Q: The target is a bacterial ribosomal subunit interface protein: MQIQINTDNSLQGQENLADAVEREIHAVLGRFSDRITRIEVHLGDTNGAKHGGDDKRCLIEVRLAGRKPETVTEQAESVGLALGGAARKMARLLETAVGKTESAKGGETIRRTDQFG

The starting binder is a nanobody: QWQLVESGGGLVQAGGSLRLSCTASGRTISNSRMGWYRQTAGNEREWVAYIYPDGSTVYADSVKGRFTISRDNAKNTVYLQMNSLKPEDTAVYYCAARLRQSGRITLSEENLSWGQGTPVTVSS

Modelled complex:
């Protein structure tokens, strides 16, 4: 599973950001690693959102072996929230695209959502 | 400029163990993500394990439970302990460091500083 991260110049080239993105992708999408050939993550600011609150954007594209790429986008007030939201959207999309019967309900707890399963 | 030098590769029988070392010069590794990759002839380079500045690690599924990445910041060295080796682990193993990037950050292989590689052969 190969990961590429691109950021706008507005987000300053930060090694900590790359590390955080890589860790989040492995945490949320790592269970699909056998099916994924490539992940691209694009992070940036949205224009004109200075007072609107949601001025960060994350786009994630995932390439599956033998299939067309899947793409999701999330906007949020911080890079971390945009990234986390996009990764979770992608996880749900991949569960549908790859087959959702495989990972029924294992590991759920009463106090957690079924996102982790 | 910094340089990465791998060592510890060689010939080992299946089920055996090997420890690879990667010593950096020119920069300290304490603030860089360090990693191991491997490559067989005719195939793409495959990531094996990463270690991050905070000490957290990630492993490819094919090596999880058998390989351990670690580092010693005082010696500026990263290690890959490889246990329960299989013939499928035969490859040239590369140490890699993430290059500092201005403006745009990419994690592609093009933005890594690579060592020369150390060949590992696992005989059956």
């Amino acid at each position: 599973m190969q990961i590429q991260i691109n950021t706008d110049n507005s987000l300053q080239g930060q090694e900590n950001l790359a590390d955080a993105v890589e860790r989040e992708i492995h945490a949320v999408l790592g269970r699909f690693s056998d099916r994924i050939t490539r992940i691209e993550v694009h992070l940036g600011d949205t224009n004109g959102a200075k007072h609107g609150g949601d001025d960060k954007r994350c786009l994630i594209e995932v390439r599956l072996a033998g299939r067309k790429p899947e793409t999701v986008t999330e906007q949020a007030e911080s890079v971390g929230l945009a990234l986390g939201g996009a990764a979770r959207k992608m996880a749900r999309l991949l569960e549908t695209a790859v087959g959702k019967t495989e990972s029924a309900k294992g590991g759920e707890t009463i106090r957690r959502t079924d996102q982790f399963g | 400029q910094w340089q990465l030098v791998e060592s510890g590769g060689g010939l080992v029988q299946a089920g055996g163990s090997l420890r690879l070392s990667c010593t950096a010069s020119g920069r300290t590794i304490s603030n860089s993500r360090m990693g191991w990759y491997r490559q067989t002839a005719g195939n793409e380079r495959e990531w094996v394990a990463y270690i991050y500045p905070d000490g957290s690690t990630v492993y490819a599924d094919s090596v999880k439970g058998r390989f351990t990445i670690s580092r010693d910041n005082a010696k500026n060295t990263v290690y890959l302990q490889m246990n329960s080796l299989k013939p499928e682990d035969t490859a040239v193993y590369y140490c890699a460091a993430r290059l500092r990037q201005s403006g745009r950050i990419t994690l592609s292989e093009e933005n890594l500083s690579w060592g020369q590689g150390t060949p590992v052969t696992v005989s059956s």

Where is the site?

A: It spans the target's strand from Gln2 to Thr7, a loop including Glu15 and Asn16, and helical residues between Leu17 and Ser33. Numbering is sequential along each chain, not by an antibody scheme. Every structure here is computed, and each verdict on binding is a prediction from a modelled interface, not a measurement.

Q: What does the first trial, arginine 33 to serine in the binder's CDR1, do?

A: The starting nanobody has no reliable pose, so Arg33's partners are unknown. The replacement is predicted to be deleterious. The variant cannot be placed reliably either, leaving no contacts to explain why.

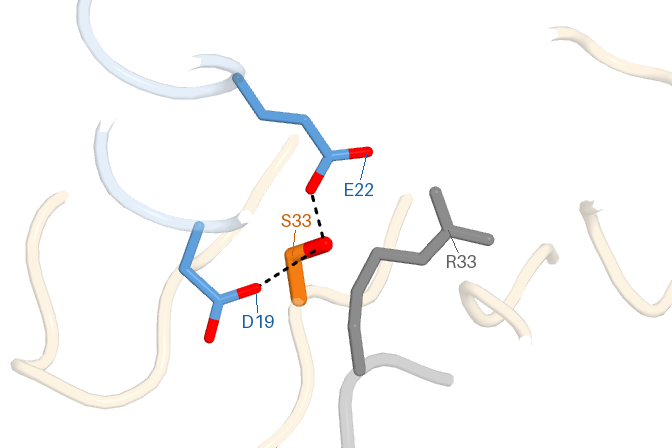
Arginine 33 to serine, with the old side chain gray, the new one orange, and target Asp19 and Glu22 blue. Here and below, any dashes link polar atoms that lie close in one sampled model; the text follows the consensus of the predictions, so the two can differ.

Q: What about glutamine 101 to leucine with leucine 107 to tryptophan?

A: Both sit in CDR3, with no established partners. The pair is predicted to be deleterious. Despite the extra nonpolar surface, the pose stays uncertain.

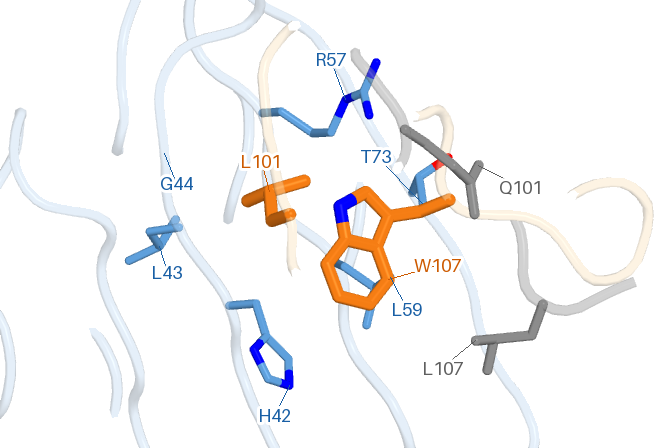
Glutamine 101 to leucine and leucine 107 to tryptophan near target His42, Leu43 and Leu59, with the old binder overlaid on the new pose.

Q: And arginine 98 to aspartate?

A: This reverses a CDR3 charge whose surroundings are undetermined. It is predicted to be deleterious. The positive charge may matter, though there is no dependable pose to show how.

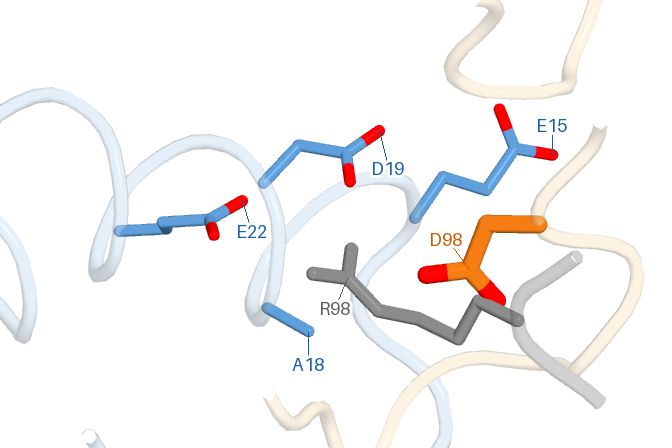
Arginine 98 to aspartate, with target Glu15, Ala18, Asp19 and Glu22.

Q: How does arginine 100 to lysine fare alongside isoleucine 105 to tyrosine?

A: Neither CDR3 residue has assignable contacts. Together, the replacements are predicted to be deleterious. One keeps a charge and the other adds a ring, but their effects cannot be separated, and placement remains unclear.

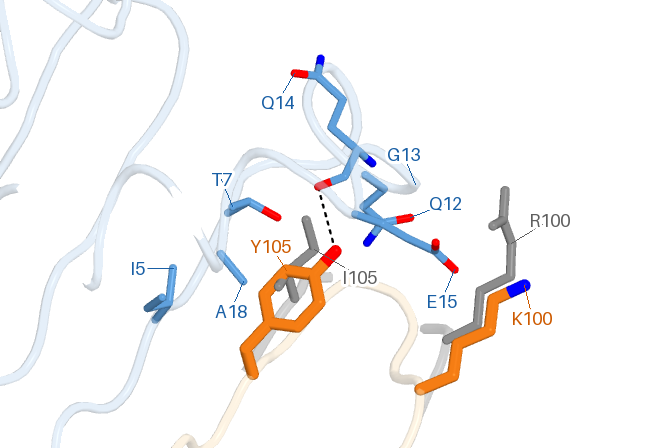
Arginine 100 to lysine and isoleucine 105 to tyrosine, with target Ile5, Thr7, Glu15 and Ala18.

Q: What of glycine 103 to valine with threonine 106 to lysine?

A: The original partners in this part of CDR3 are also unknown. This combination is predicted to be deleterious. Valine could restrict a loop that glycine leaves flexible, but without a settled pose that is speculation.

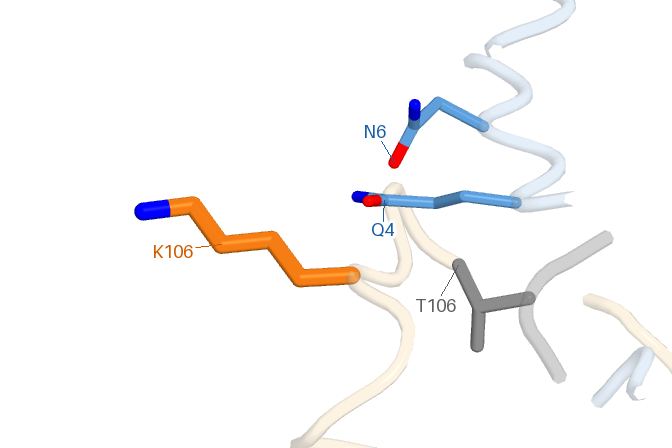
Threonine 106 to lysine near target Gln4 and Asn6, with the old binder overlaid on the new pose.

Q: And arginine 33 to tryptophan with glycine 103 to isoleucine?

A: Again, the old contacts cannot be read. Adding these bulky hydrophobic groups is predicted to be deleterious, and no trustworthy pose emerges to suggest a cause.

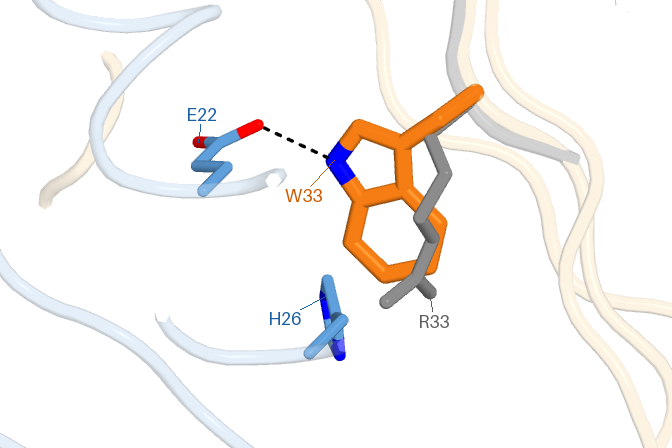
Arginine 33 to tryptophan near target Glu22 and His26, with the old binder overlaid on the new pose.

Q: What does leucine 107 to tyrosine do alone?

A: Leu107 has no defined partner so far. Its replacement is predicted to be deleterious, so the starting sequence remains the working design. The pose is still unresolved, but both aromatics tried here appear in losing variants, perhaps because leucine fits better.

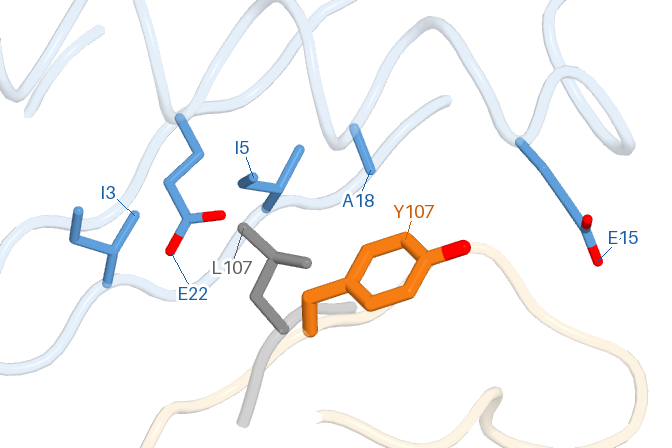
Leucine 107 to tyrosine, with target Ile3, Ile5, Ala18 and Glu22.

Q: How about serine 102 to lysine with glutamate 110 to alanine?

A: Both are CDR3 residues without known contacts. The pair is predicted to be beneficial and gives the new working design, which has a credible pose. Lys102 grazes target Gln12, while Ala110 makes no lasting contact, so direct contacts explain little. A more positive binder may suit the target's acidic Glu15, Asp19 and Glu22, but neither replacement can be credited alone.

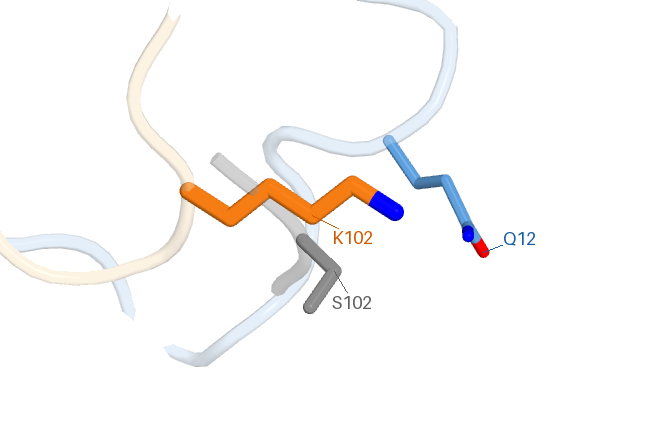
Serine 102 to lysine, with target Gln12.

Q: From there, what happens with isoleucine 105 to proline and serine 108 to glycine?

A: Ile105 rests against target Ile5 and Ala18, and its backbone hydrogen-bonds to that of Ile5. Ser108 just brushes target Gln2. The change is predicted to be strongly deleterious, and the pose becomes unreliable. Proline lacks an amide hydrogen and probably disrupts pairing with the target strand, though glycine may also loosen the loop.

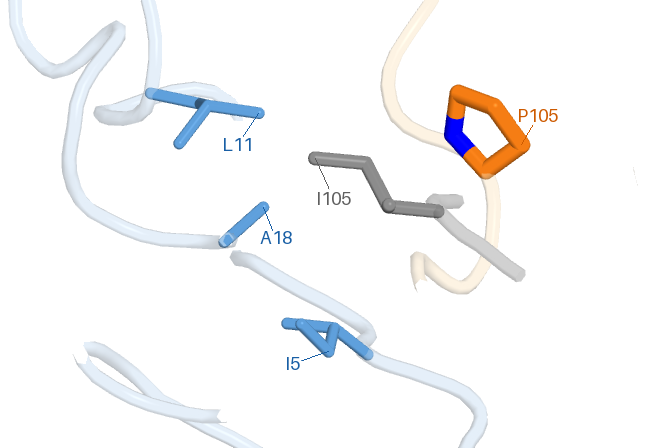
Isoleucine 105 to proline near target Ile5, Leu11 and Ala18, with the variant overlaid on the earlier pose.

Q: And arginine 33 to glycine with arginine 104 to asparagine?

A: Arg33 forms a salt bridge with target Glu22, and Arg104 in CDR3 hydrogen-bonds to target Gln4 and Asn6. Replacing both is predicted to be deleterious. No dependable pose remains. Losing the salt bridge is a plausible cause, consistent with the other replacements of Arg33, although position 104 may contribute.

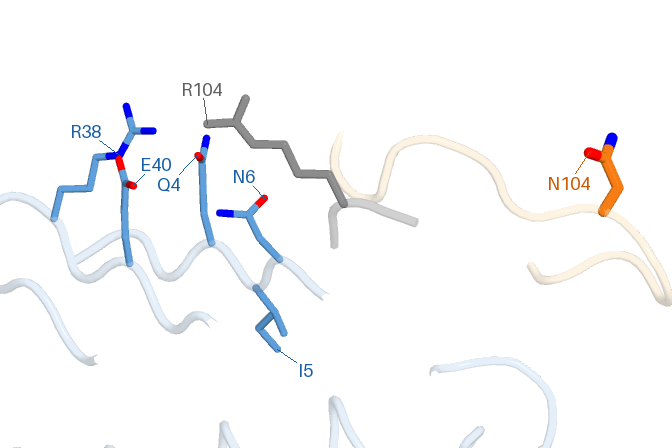
Arginine 104 to asparagine near target Gln4, Ile5 and Asn6, with the variant overlaid on the earlier pose.

Q: What about serine 56 to threonine with arginine 98 to tyrosine?

A: Ser56 in CDR2 hydrogen-bonds to target Arg23, while Arg98 makes salt bridges to target Asp19 and Glu22. This pair is predicted to be strongly deleterious, and the binder's placement turns uncertain. Tyrosine cannot supply the charge those acids probably favor, which also fits the aspartate result, but threonine's share is unknown.

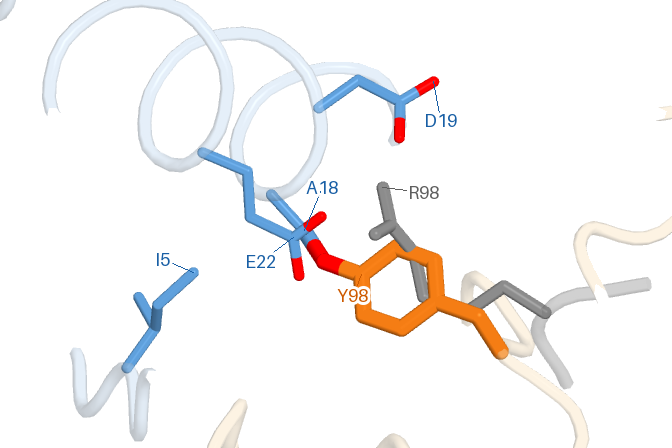
Arginine 98 to tyrosine, with target Ile5, Ala18, Asp19 and Glu22.

Q: What does tyrosine 50 to phenylalanine do?

A: Tyr50 in CDR2 lies against target Glu22 and His26. Removing its hydroxyl is predicted to be strongly beneficial, and Phe50 joins the working design. The ring keeps both partners, but the pose shifts. Binder Tyr52 gains a hydrogen bond to the backbone of target Arg23, while binder Val58 and Arg104 settle against target Ala27 and Gln4, respectively. The hydroxyl may be costly to bury or may obstruct a closer fit to the helix.

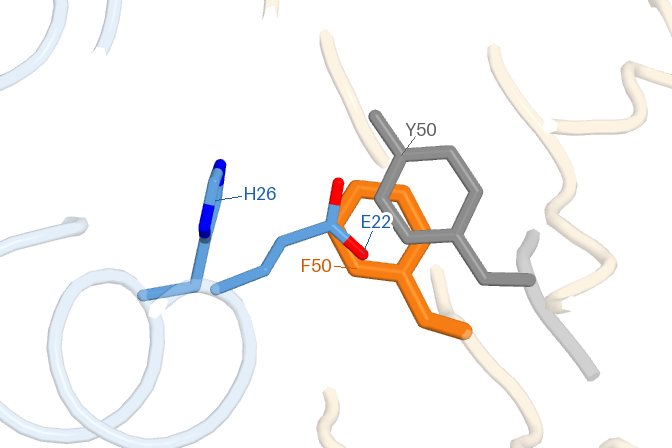
Tyrosine 50 to phenylalanine, with target Glu22 and His26.

Q: How does glutamine 101 to histidine fare with arginine 104 to threonine?

A: Gln101 lightly touches target Glu15, and Arg104 leans on target Gln4. The combination is predicted to be deleterious. Neither new residue holds a contact, and binder Ile105 loses its backbone hydrogen bond to target Gln4, suggesting a poorer fit along the strand.

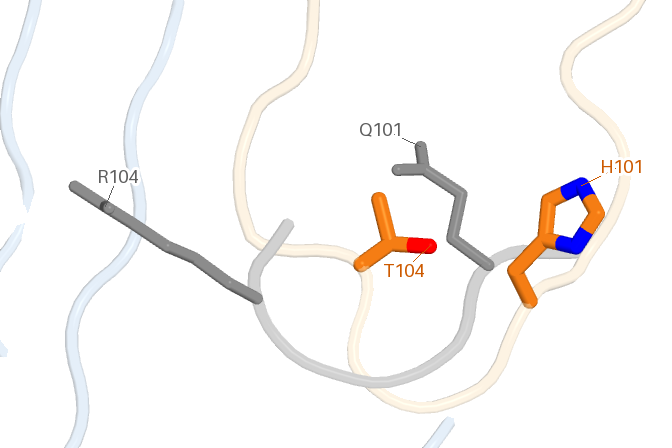
Glutamine 101 to histidine and arginine 104 to threonine, with the old binder overlaid on the new pose and no target residue near enough to draw.

Q: And serine 32 to alanine with leucine 99 to arginine?

A: Neither Ser32 in CDR1 nor Leu99 in CDR3 consistently touches the target. The pair is predicted to be beneficial and is carried forward. The new residues make no sustained contact either, though the binder's framework Trp47 now meets target Gly30. An indirect effect of loop shape or charge is possible, but the contacts do not settle it.

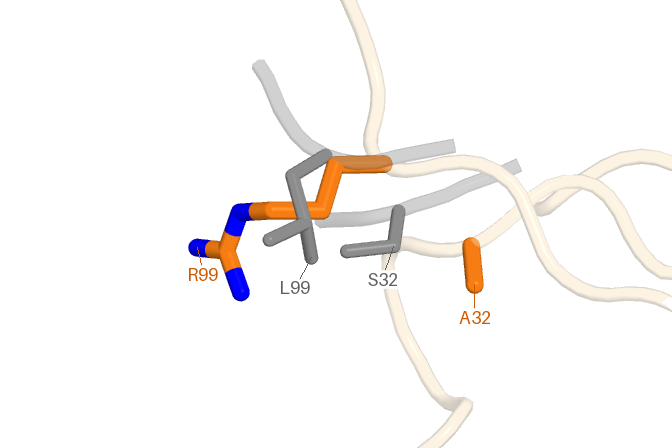
Serine 32 to alanine and leucine 99 to arginine, with no target residue near enough to draw.

Q: What about glutamine 101 to glycine with arginine 104 to threonine?

A: In the working design, Gln101 skims target Gln14 and Glu15, and Arg104 only grazes target Ile5, Asn6 and Thr7. This change is predicted to be beneficial and is kept. Gly101 brushes target Asn16, Leu17 and Ala18. Thr104 nestles against target Asn6 and hydrogen-bonds to the backbone of Thr7, and binder Val58 gains contact with target Arg23.

Glycine may let the loop bend so that threonine reaches the strand, as it does not with His101. However, positions 32 and 99 also differ between those trials, so glycine's role is not isolated.

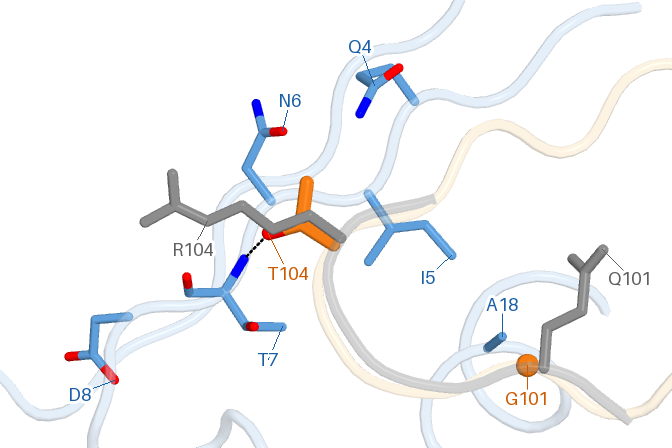
Glutamine 101 to glycine and arginine 104 to threonine, with target Ile5, Asn6, Thr7 and Ala18.

Q: Which design is best overall?

A: It carries Ala32, Phe50, Arg99, Gly101, Lys102, Thr104 and Ala110, a set predicted to be strongly beneficial relative to the start, with a confidently modelled interface. Its sequence is: QWQLVESGGGLVQAGGSLRLSCTASGRTISNARMGWYRQTAGNEREWVAFIYPDGSTVYADSVKGRFTISRDNAKNTVYLQMNSLKPEDTAVYYCAARRRGKGTITLSEANLSWGQGTPVTVSS

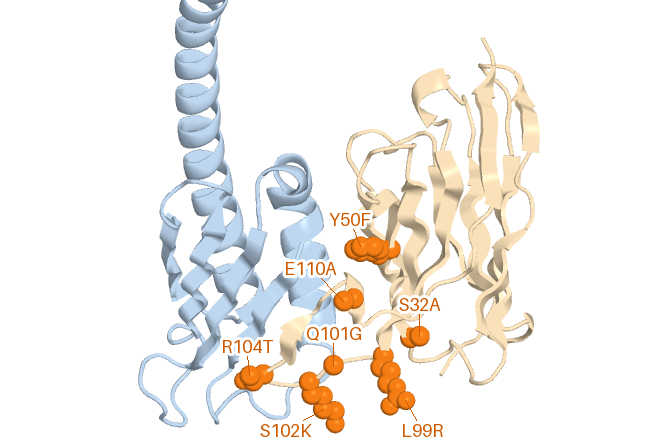
The whole complex, with the target pale blue, the binder pale orange, and side chains that differ from the start as orange spheres.

Q: What does this target want from a binder?

A: On the helix, the predictions favor positive charge beside aromatic packing. Binder Arg33 pairs with target Glu22, and Arg98 with target Asp19 and Glu22. Binder Trp47, Phe50, Tyr52 and Val58 cover the helix from Asp19 to Gly30, while Ser56 hydrogen-bonds to target Arg23. Phenylalanine over tyrosine at position 50 is the clearest single gain.

Along the strand, they favor backbone pairing through aliphatic residues: binder Ile105 with target Ile5, and Leu107 with target Ile3. Binder Thr104, in the company of Gly101, and Thr106 add hydrogen bonds, while Arg100 and Lys102 reach the target loop at Asn16 and Glu15.

They disfavor removing Arg33 or Arg98, proline or tyrosine at 105, aromatics at 107, and branched hydrophobic residues at 103, though several of these warnings rest only on paired replacements.